Engineer: The starting design is an 83-residue minibinder against 7,8-dihydro-8-oxoguanine-triphosphatase from the Bacteroidota/Chlorobiota group.

Target: MAKKERSIRFGVYAVLKYKDKYILIQKGKGPFKGRWDLPGGKIDFGETPLQTLKREVLEETGLKLATYKLLSVEAYTFDGKNEEYHHVGVMYEAEAKGIKGLKREPDGNDSYGAEVFTKKEMRKLKLTPLAKKSFERNLSWQKQKKYTDWNRTSRLRSV

Starting design: MSERDKEYSEFKIILEYLKKNFPEESKQDRKLLKFFEEMFDGAISKGGSEEDIDEILQIIKLILKRFYPEEYPELEELLEKRR

Predicted complex (target, then binder):
Amino acid sequence: MAKKERSIRFGVYAVLKYKDKYILIQKGKGPFKGRWDLPGGKIDFGETPLQTLKREVLEETGLKLATYKLLSVEAYTFDGKNEEYHHVGVMYEAEAKGIKGLKREPDGNDSYGAEVFTKKEMRKLKLTPLAKKSFERNLSWQKQKKYTDWNRTSRLRSV
Amino acid sequence: MSERDKEYSEFKIILEYLKKNFPEESKQDRKLLKFFEEMFDGAISKGGSEEDIDEILQIIKLILKRFYPEEYPELEELLEKRR
């Protein structure tokens, strides 16, 4: 019986707005397939977090950033059958330059496409853990009760 | 002291504090240290601006506050004394 892999992952993500609306991507694979996530992804070797942010947002949404600001760090753990990982997300608040060219179609990779949501519409979405935690911390949303006890299972060394 | 020198000194203080107070017995702590080193050294080698490096240091601090909230105030005091 193979031992379960443990890892820590670092990514950069945007709470991406255009005017009063939010741009999210739908996960196309992995344990959260079908859930809506913040645009973003893993930091490539040698990239700064901002370089990663700009690259991932452009790749996943087709949009360029007008403004960006470091916002917070969020984390969760995932305990699956074949892997256990601690995901650390560096969050930026960002504004898109425009909405023209938004990639609404699957990219043949990790994303089923991007969409635009009002704040009310977002509250009804099934979000990834990072997106949910980011909105709860940074937008004063009520905590959703599913998969939200990340402090109990996601603590690093000090636990 | 130049801004680059201050940034480098601050990074060294962070690393020394972590190595002294959080020995490398935990796989998670080792991966975290490696991630910090790779982020910082990568930005330097790619000619990152002083603003890029400062942002990396702020991110490192946010991660440390998130995962070591009880220890972070001592580290913060050390950083302030060296400014």

How does it sit?

Analyst: Binder helix 2 lays K31, L32 and F35 across target I8, F10 and I43. On helix 3, I56, I59, L62, I63 and F67 cover a hydrophobic surface that includes target P49, L70, V73, V88 and V90, while E55 hydrogen-bonds to target Y92. Every structure and binding outcome here comes from computation, not measurement.

Engineer: Each trial changes the best binder so far, the reference. What does G42T do?

Analyst: Predicted affinity rises, and this becomes the reference. Glycine on helix 2 only grazes target G46, whereas threonine rests against G46 and E47, and binder M39 now meets target P49. The added side chain probably fills a gap beside that target loop.

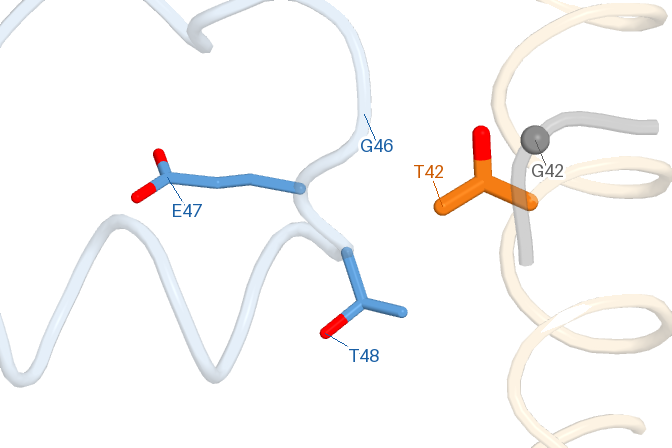
G42T beside target G46, E47 and T48, with the old side chain gray, the new one orange and target residues blue. Throughout, dashed lines are the polar contacts of just the one model drawn; the text follows the consensus of the predictions, so the two can differ.

Engineer: And K46S?

Analyst: It is predicted to be neutral, so lysine stays. Serine gives up a hydrogen bond to the backbone of target G46, which suggests that bond contributes little.

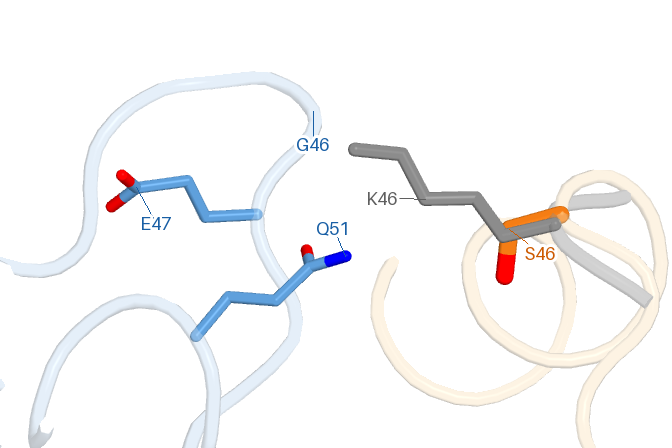
K46S with target G46, E47 and Q51.

Engineer: What about F35L, midway along helix 2?

Analyst: Predicted affinity holds level, and the reference stands. Phenylalanine spans target F10 and I43, while leucine reaches only F10. A smaller hydrophobic group seems sufficient in this setting.

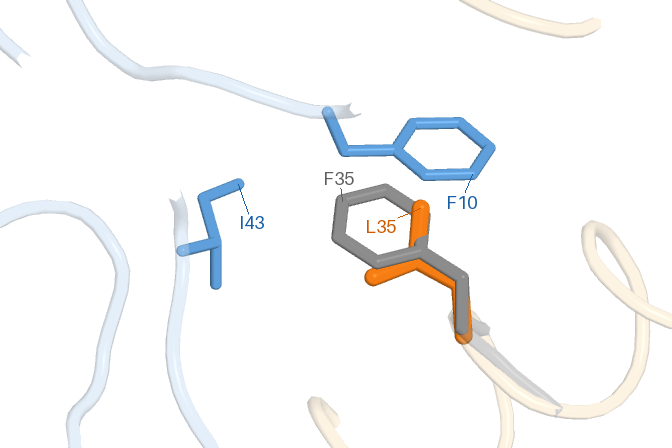
F35L with target F10 and I43.

Engineer: How do Q28E and L32T fare together?

Analyst: The modelled interaction gets much stronger, and both are kept. Binder position 28 trades contact with target I8 for a hydrogen bond to H86, a suitable partner for a carboxylate. Threonine keeps leucine's contact with target F10, and binder R66 and F67 gain contacts with target V73. Neither change can be credited alone.

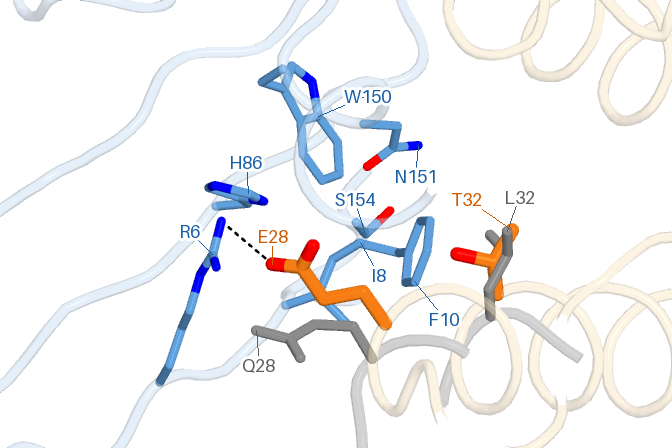
Q28E and L32T with target residues including R6, I8, F10 and H86.

Engineer: What happens with P23F and D29S?

Analyst: Predicted affinity falls sharply, so both are dropped. Binder P23, in a loop, and D29, on helix 2, only brush target R157, and neither replacement holds a contact. The pose shifts, separating binder K31 from target I8 and breaking binder R66's polar bonds to target V73 and E74. The original residues may help position the helices.

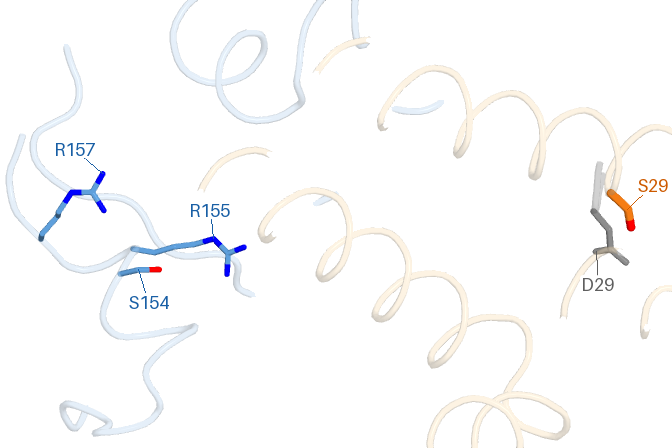
D29S with target S154, R155 and R157.

Engineer: And K31Q?

Analyst: The modelled interaction is about as strong as before, so K31 remains. Glutamine retains contact with target I8, hydrogen-bonds to its backbone and also reaches S7. These additions at the strand bring no evident benefit.

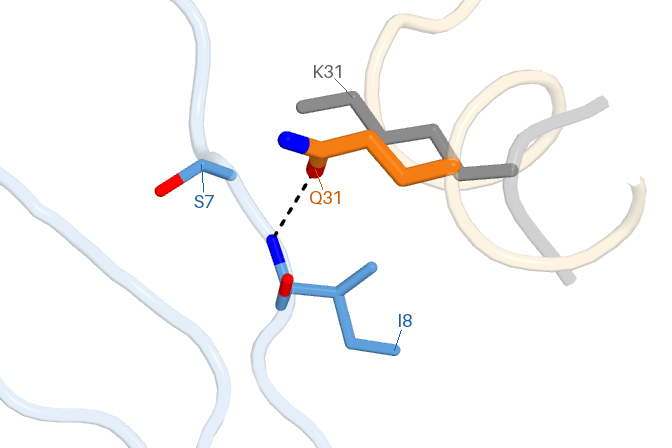
K31Q with target S7 and I8.

Engineer: What comes of K46P with E71R?

Analyst: The pair is predicted to be deleterious and is not kept. Binder K46 loses its hydrogen bond to target G46, E71 on helix 4 loses its salt bridge to target R155, and the pose moves. Since serine is tolerated at 46, likelier causes are proline straining the helix or the charge reversal near R155.

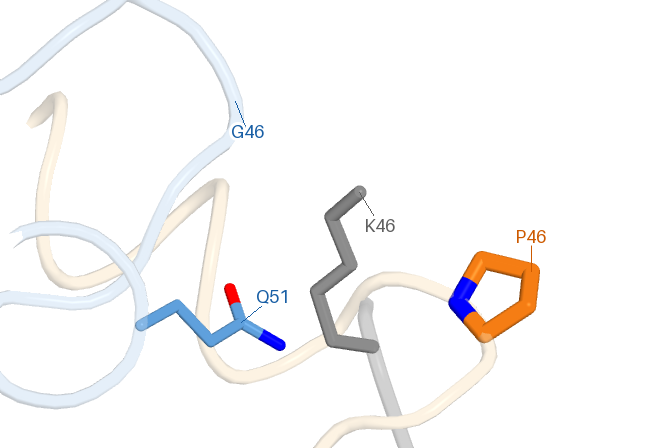
K46P with target G46 and Q51.

Engineer: How about P23L with R66Y?

Analyst: Predicted affinity is essentially unchanged, and neither is adopted. Leucine finds no lasting contact. On helix 3, R66 bonds to the backbone of target V73 and pairs with E74, but lies near the positive target R137. Tyrosine instead leans on V73 and A75. Relief from repulsion may offset the lost bonds.

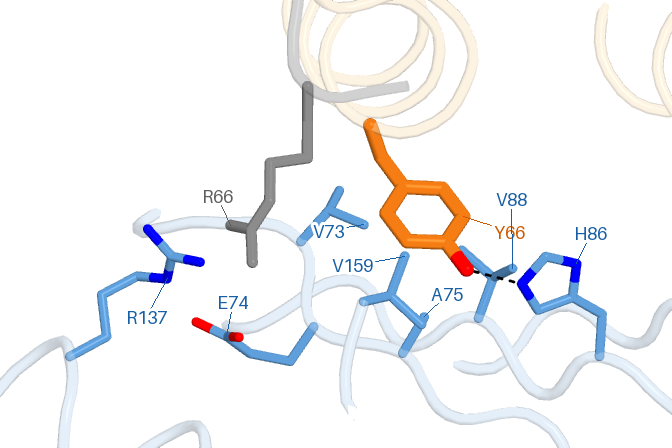
R66Y with target residues including V73, E74, A75 and R137.

Engineer: And R66E with F67V?

Analyst: Predicted affinity rises greatly, making this the reference. Glutamate forms a salt bridge with target R137, though it sits near the negative E74. Valine contacts target V88 where phenylalanine met V73, A75 and W150. The binder shifts, bringing its E38 against target F45 and its E51 into a salt bridge with target R155. Charge matching and reduced bulk could both contribute, but their effects are not separated.

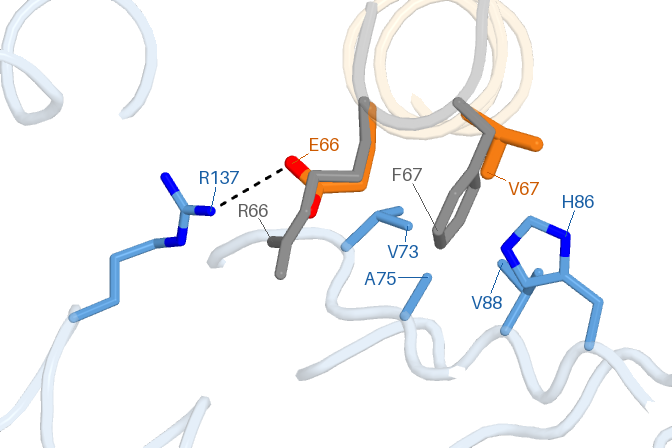
R66E and F67V, with the old binder laid onto the new pose, near target V73, A75, H86, V88 and R137.

Engineer: What about F35L combined with T42I?

Analyst: The modelled interaction gets much weaker, so the reference stays. Leucine again misses target I43, while isoleucine meets target G46, E47 and T48 just as threonine does. Binder E28 loses its bond to target H86, and binder E51 its bridge to target R155. The earlier neutrality of F35L points toward the larger, nonpolar isoleucine, although that result belongs to a different reference.

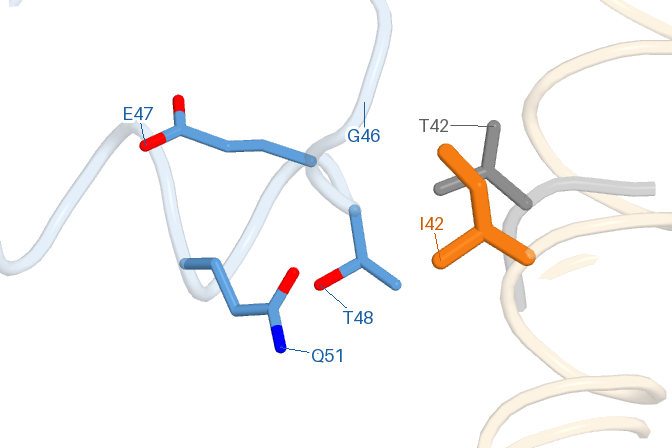
T42I with target G46, E47, T48 and Q51.

Engineer: What do E51I and L62E do on helix 3?

Analyst: They are predicted to be strongly deleterious and are discarded. Isoleucine forfeits salt bridges to target R155 and R157. Binder L62 covers target L70, S72 and V73, but glutamate retains only V73, and binder E66 loses its bridge to target R137. Removing a paired charge and placing a charge on a largely hydrophobic patch are both plausible costs.

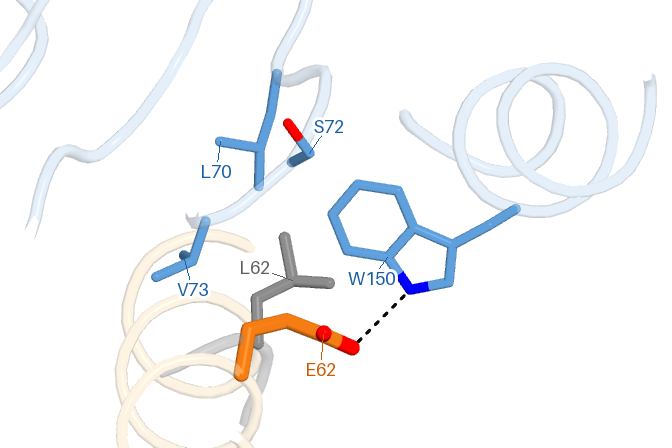
L62E with target L70, S72, V73 and W150.

Engineer: And I56L alone?

Analyst: Predicted affinity falls steeply, so I56 is retained. Both side chains touch target P49, so the local contact does not explain it. Farther off, binder E28 loses its polar bonds to target R6 and H86, and binder K31 leaves target I8. Isoleucine's shape may help set how the helices lie.

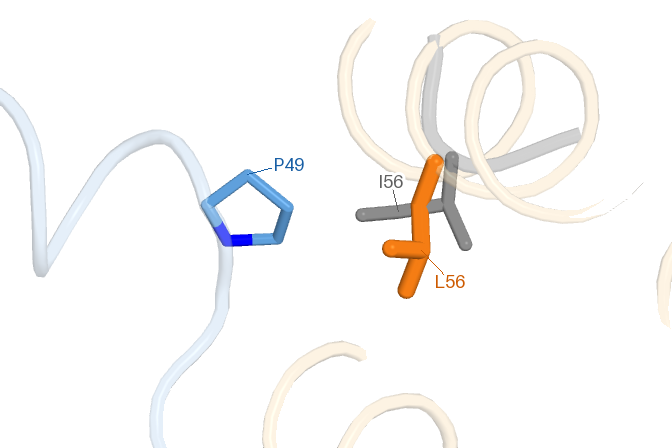
I56L with target P49.

Engineer: How do T32L and I59F turn out?

Analyst: The modelled interaction is far weaker, and neither carries forward. Binder T32 normally meets target F10, and I59 nestles among target P49, L70 and V90, but this variant cannot be placed reliably. Earlier designs accommodate L32, so crowding by phenylalanine is a reasonable, unproven suspicion.

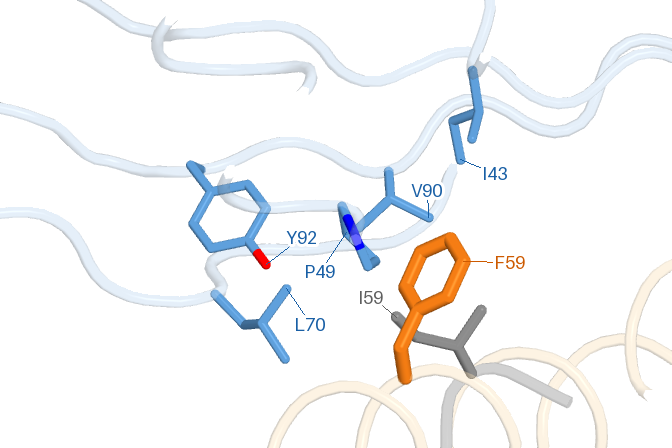
I59F with target I43, P49, L70, V90 and Y92.

Engineer: What about E38D and A43K on helix 2?

Analyst: There is a large fall in predicted affinity, and both are rejected. The shorter aspartate scarcely reaches target F45, while lysine, like alanine, only skims target T48. Binder E51 exchanges its bridges to target R155 and R157 for hydrogen bonds to target T48 and L50, apparently a poor trade.

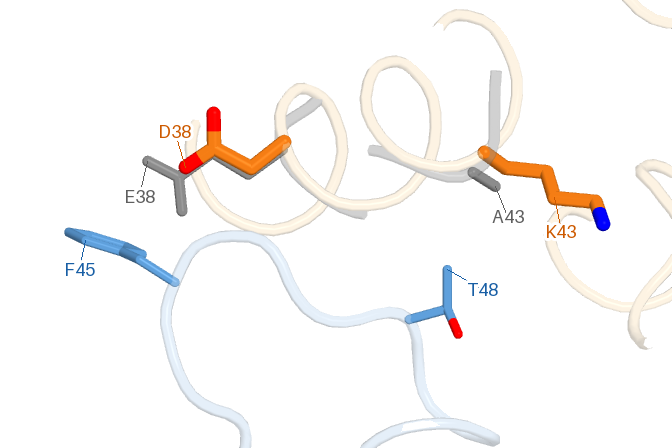
E38D and A43K with target F45 and T48.

Engineer: And K27H?

Analyst: This change is predicted to be neutral, leaving the reference in place. Lysine only grazes target E5 and histidine has no steady partner, consistent with a peripheral position.

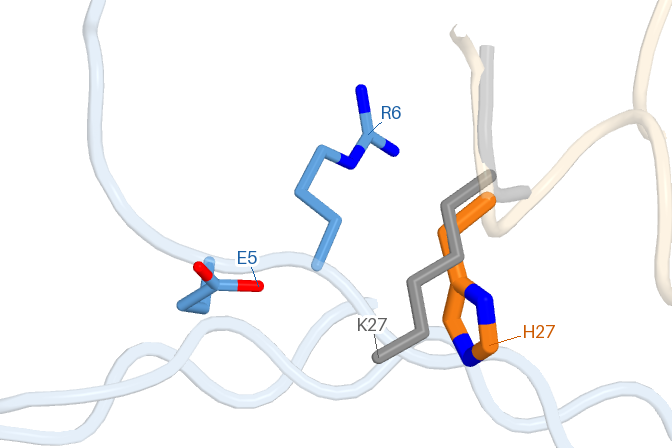
K27H with target E5 and R6.

Engineer: What does K46S with E55Y give?

Analyst: Predicted affinity falls a long way, and the pair is dropped. In the reference, binder K46 touches target Q51, while binder E55 hydrogen-bonds to target Y92 and pairs with R157. The variant has no dependable placement. Since K46S is neutral on an earlier reference, replacing the glutamate with a bulky ring is the likelier cause, though it is not isolated.

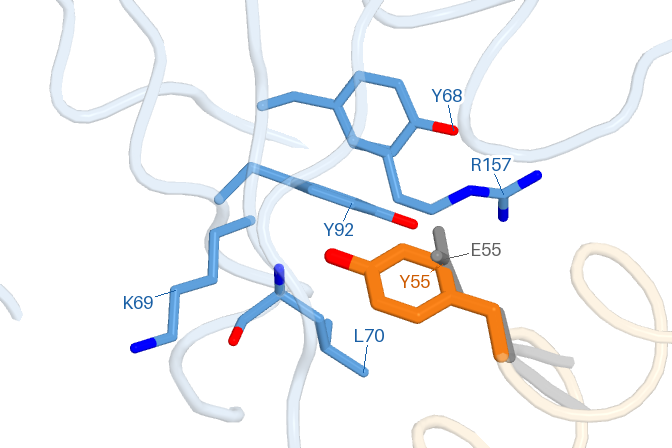
E55Y, with the variant laid onto the earlier design's pose, near target Y68, K69, L70, Y92 and R157.

Engineer: Which design comes out best overall?

Analyst: The one carrying Q28E, L32T, G42T, R66E and F67V. Its predicted affinity is far above the start's, and its interface is modelled with confidence.

Final design: MSERDKEYSEFKIILEYLKKNFPEESKEDRKTLKFFEEMFDTAISKGGSEEDIDEILQIIKLILKEVYPEEYPELEELLEKRR

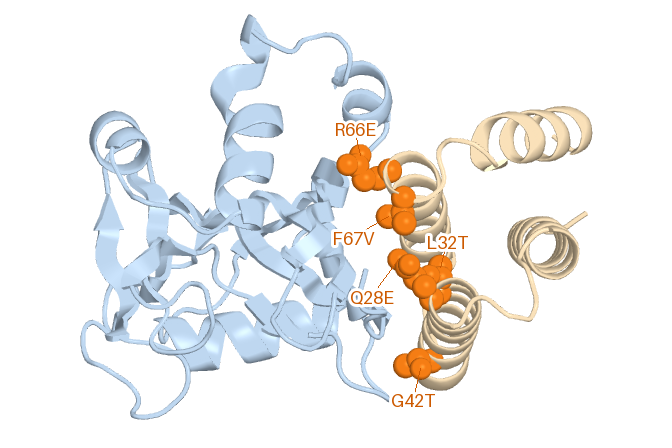
The final complex, with the target pale blue, the binder pale orange and side chains that differ from the start as orange spheres.

Engineer: So what does this target want from a binder?

Analyst: The predictions favor a hydrophobic center of moderate bulk. Binder I56, I59, L62, I63 and V67 cover the surface around target P49, L70, V73, V88 and V90, while binder T32 and F35 meet target F10. A compact threonine at binder 42 suits the target loop from G46 to T48.

Around that center they favor acidic side chains: binder E28 for target R6 and H86, binder E51, D52 and E55 for the region of target R155, R157 and Y92, and binder E66 for target R137. Binder E38 supplies the length to reach target F45.

They disfavor leucine at binder 56. On the less certain evidence of paired changes, they also argue against aromatic rings at 55 or 59, an acid at 62, isoleucine at 42, proline at 46, a shorter side chain at 38, and removing the acids at 29 or 51.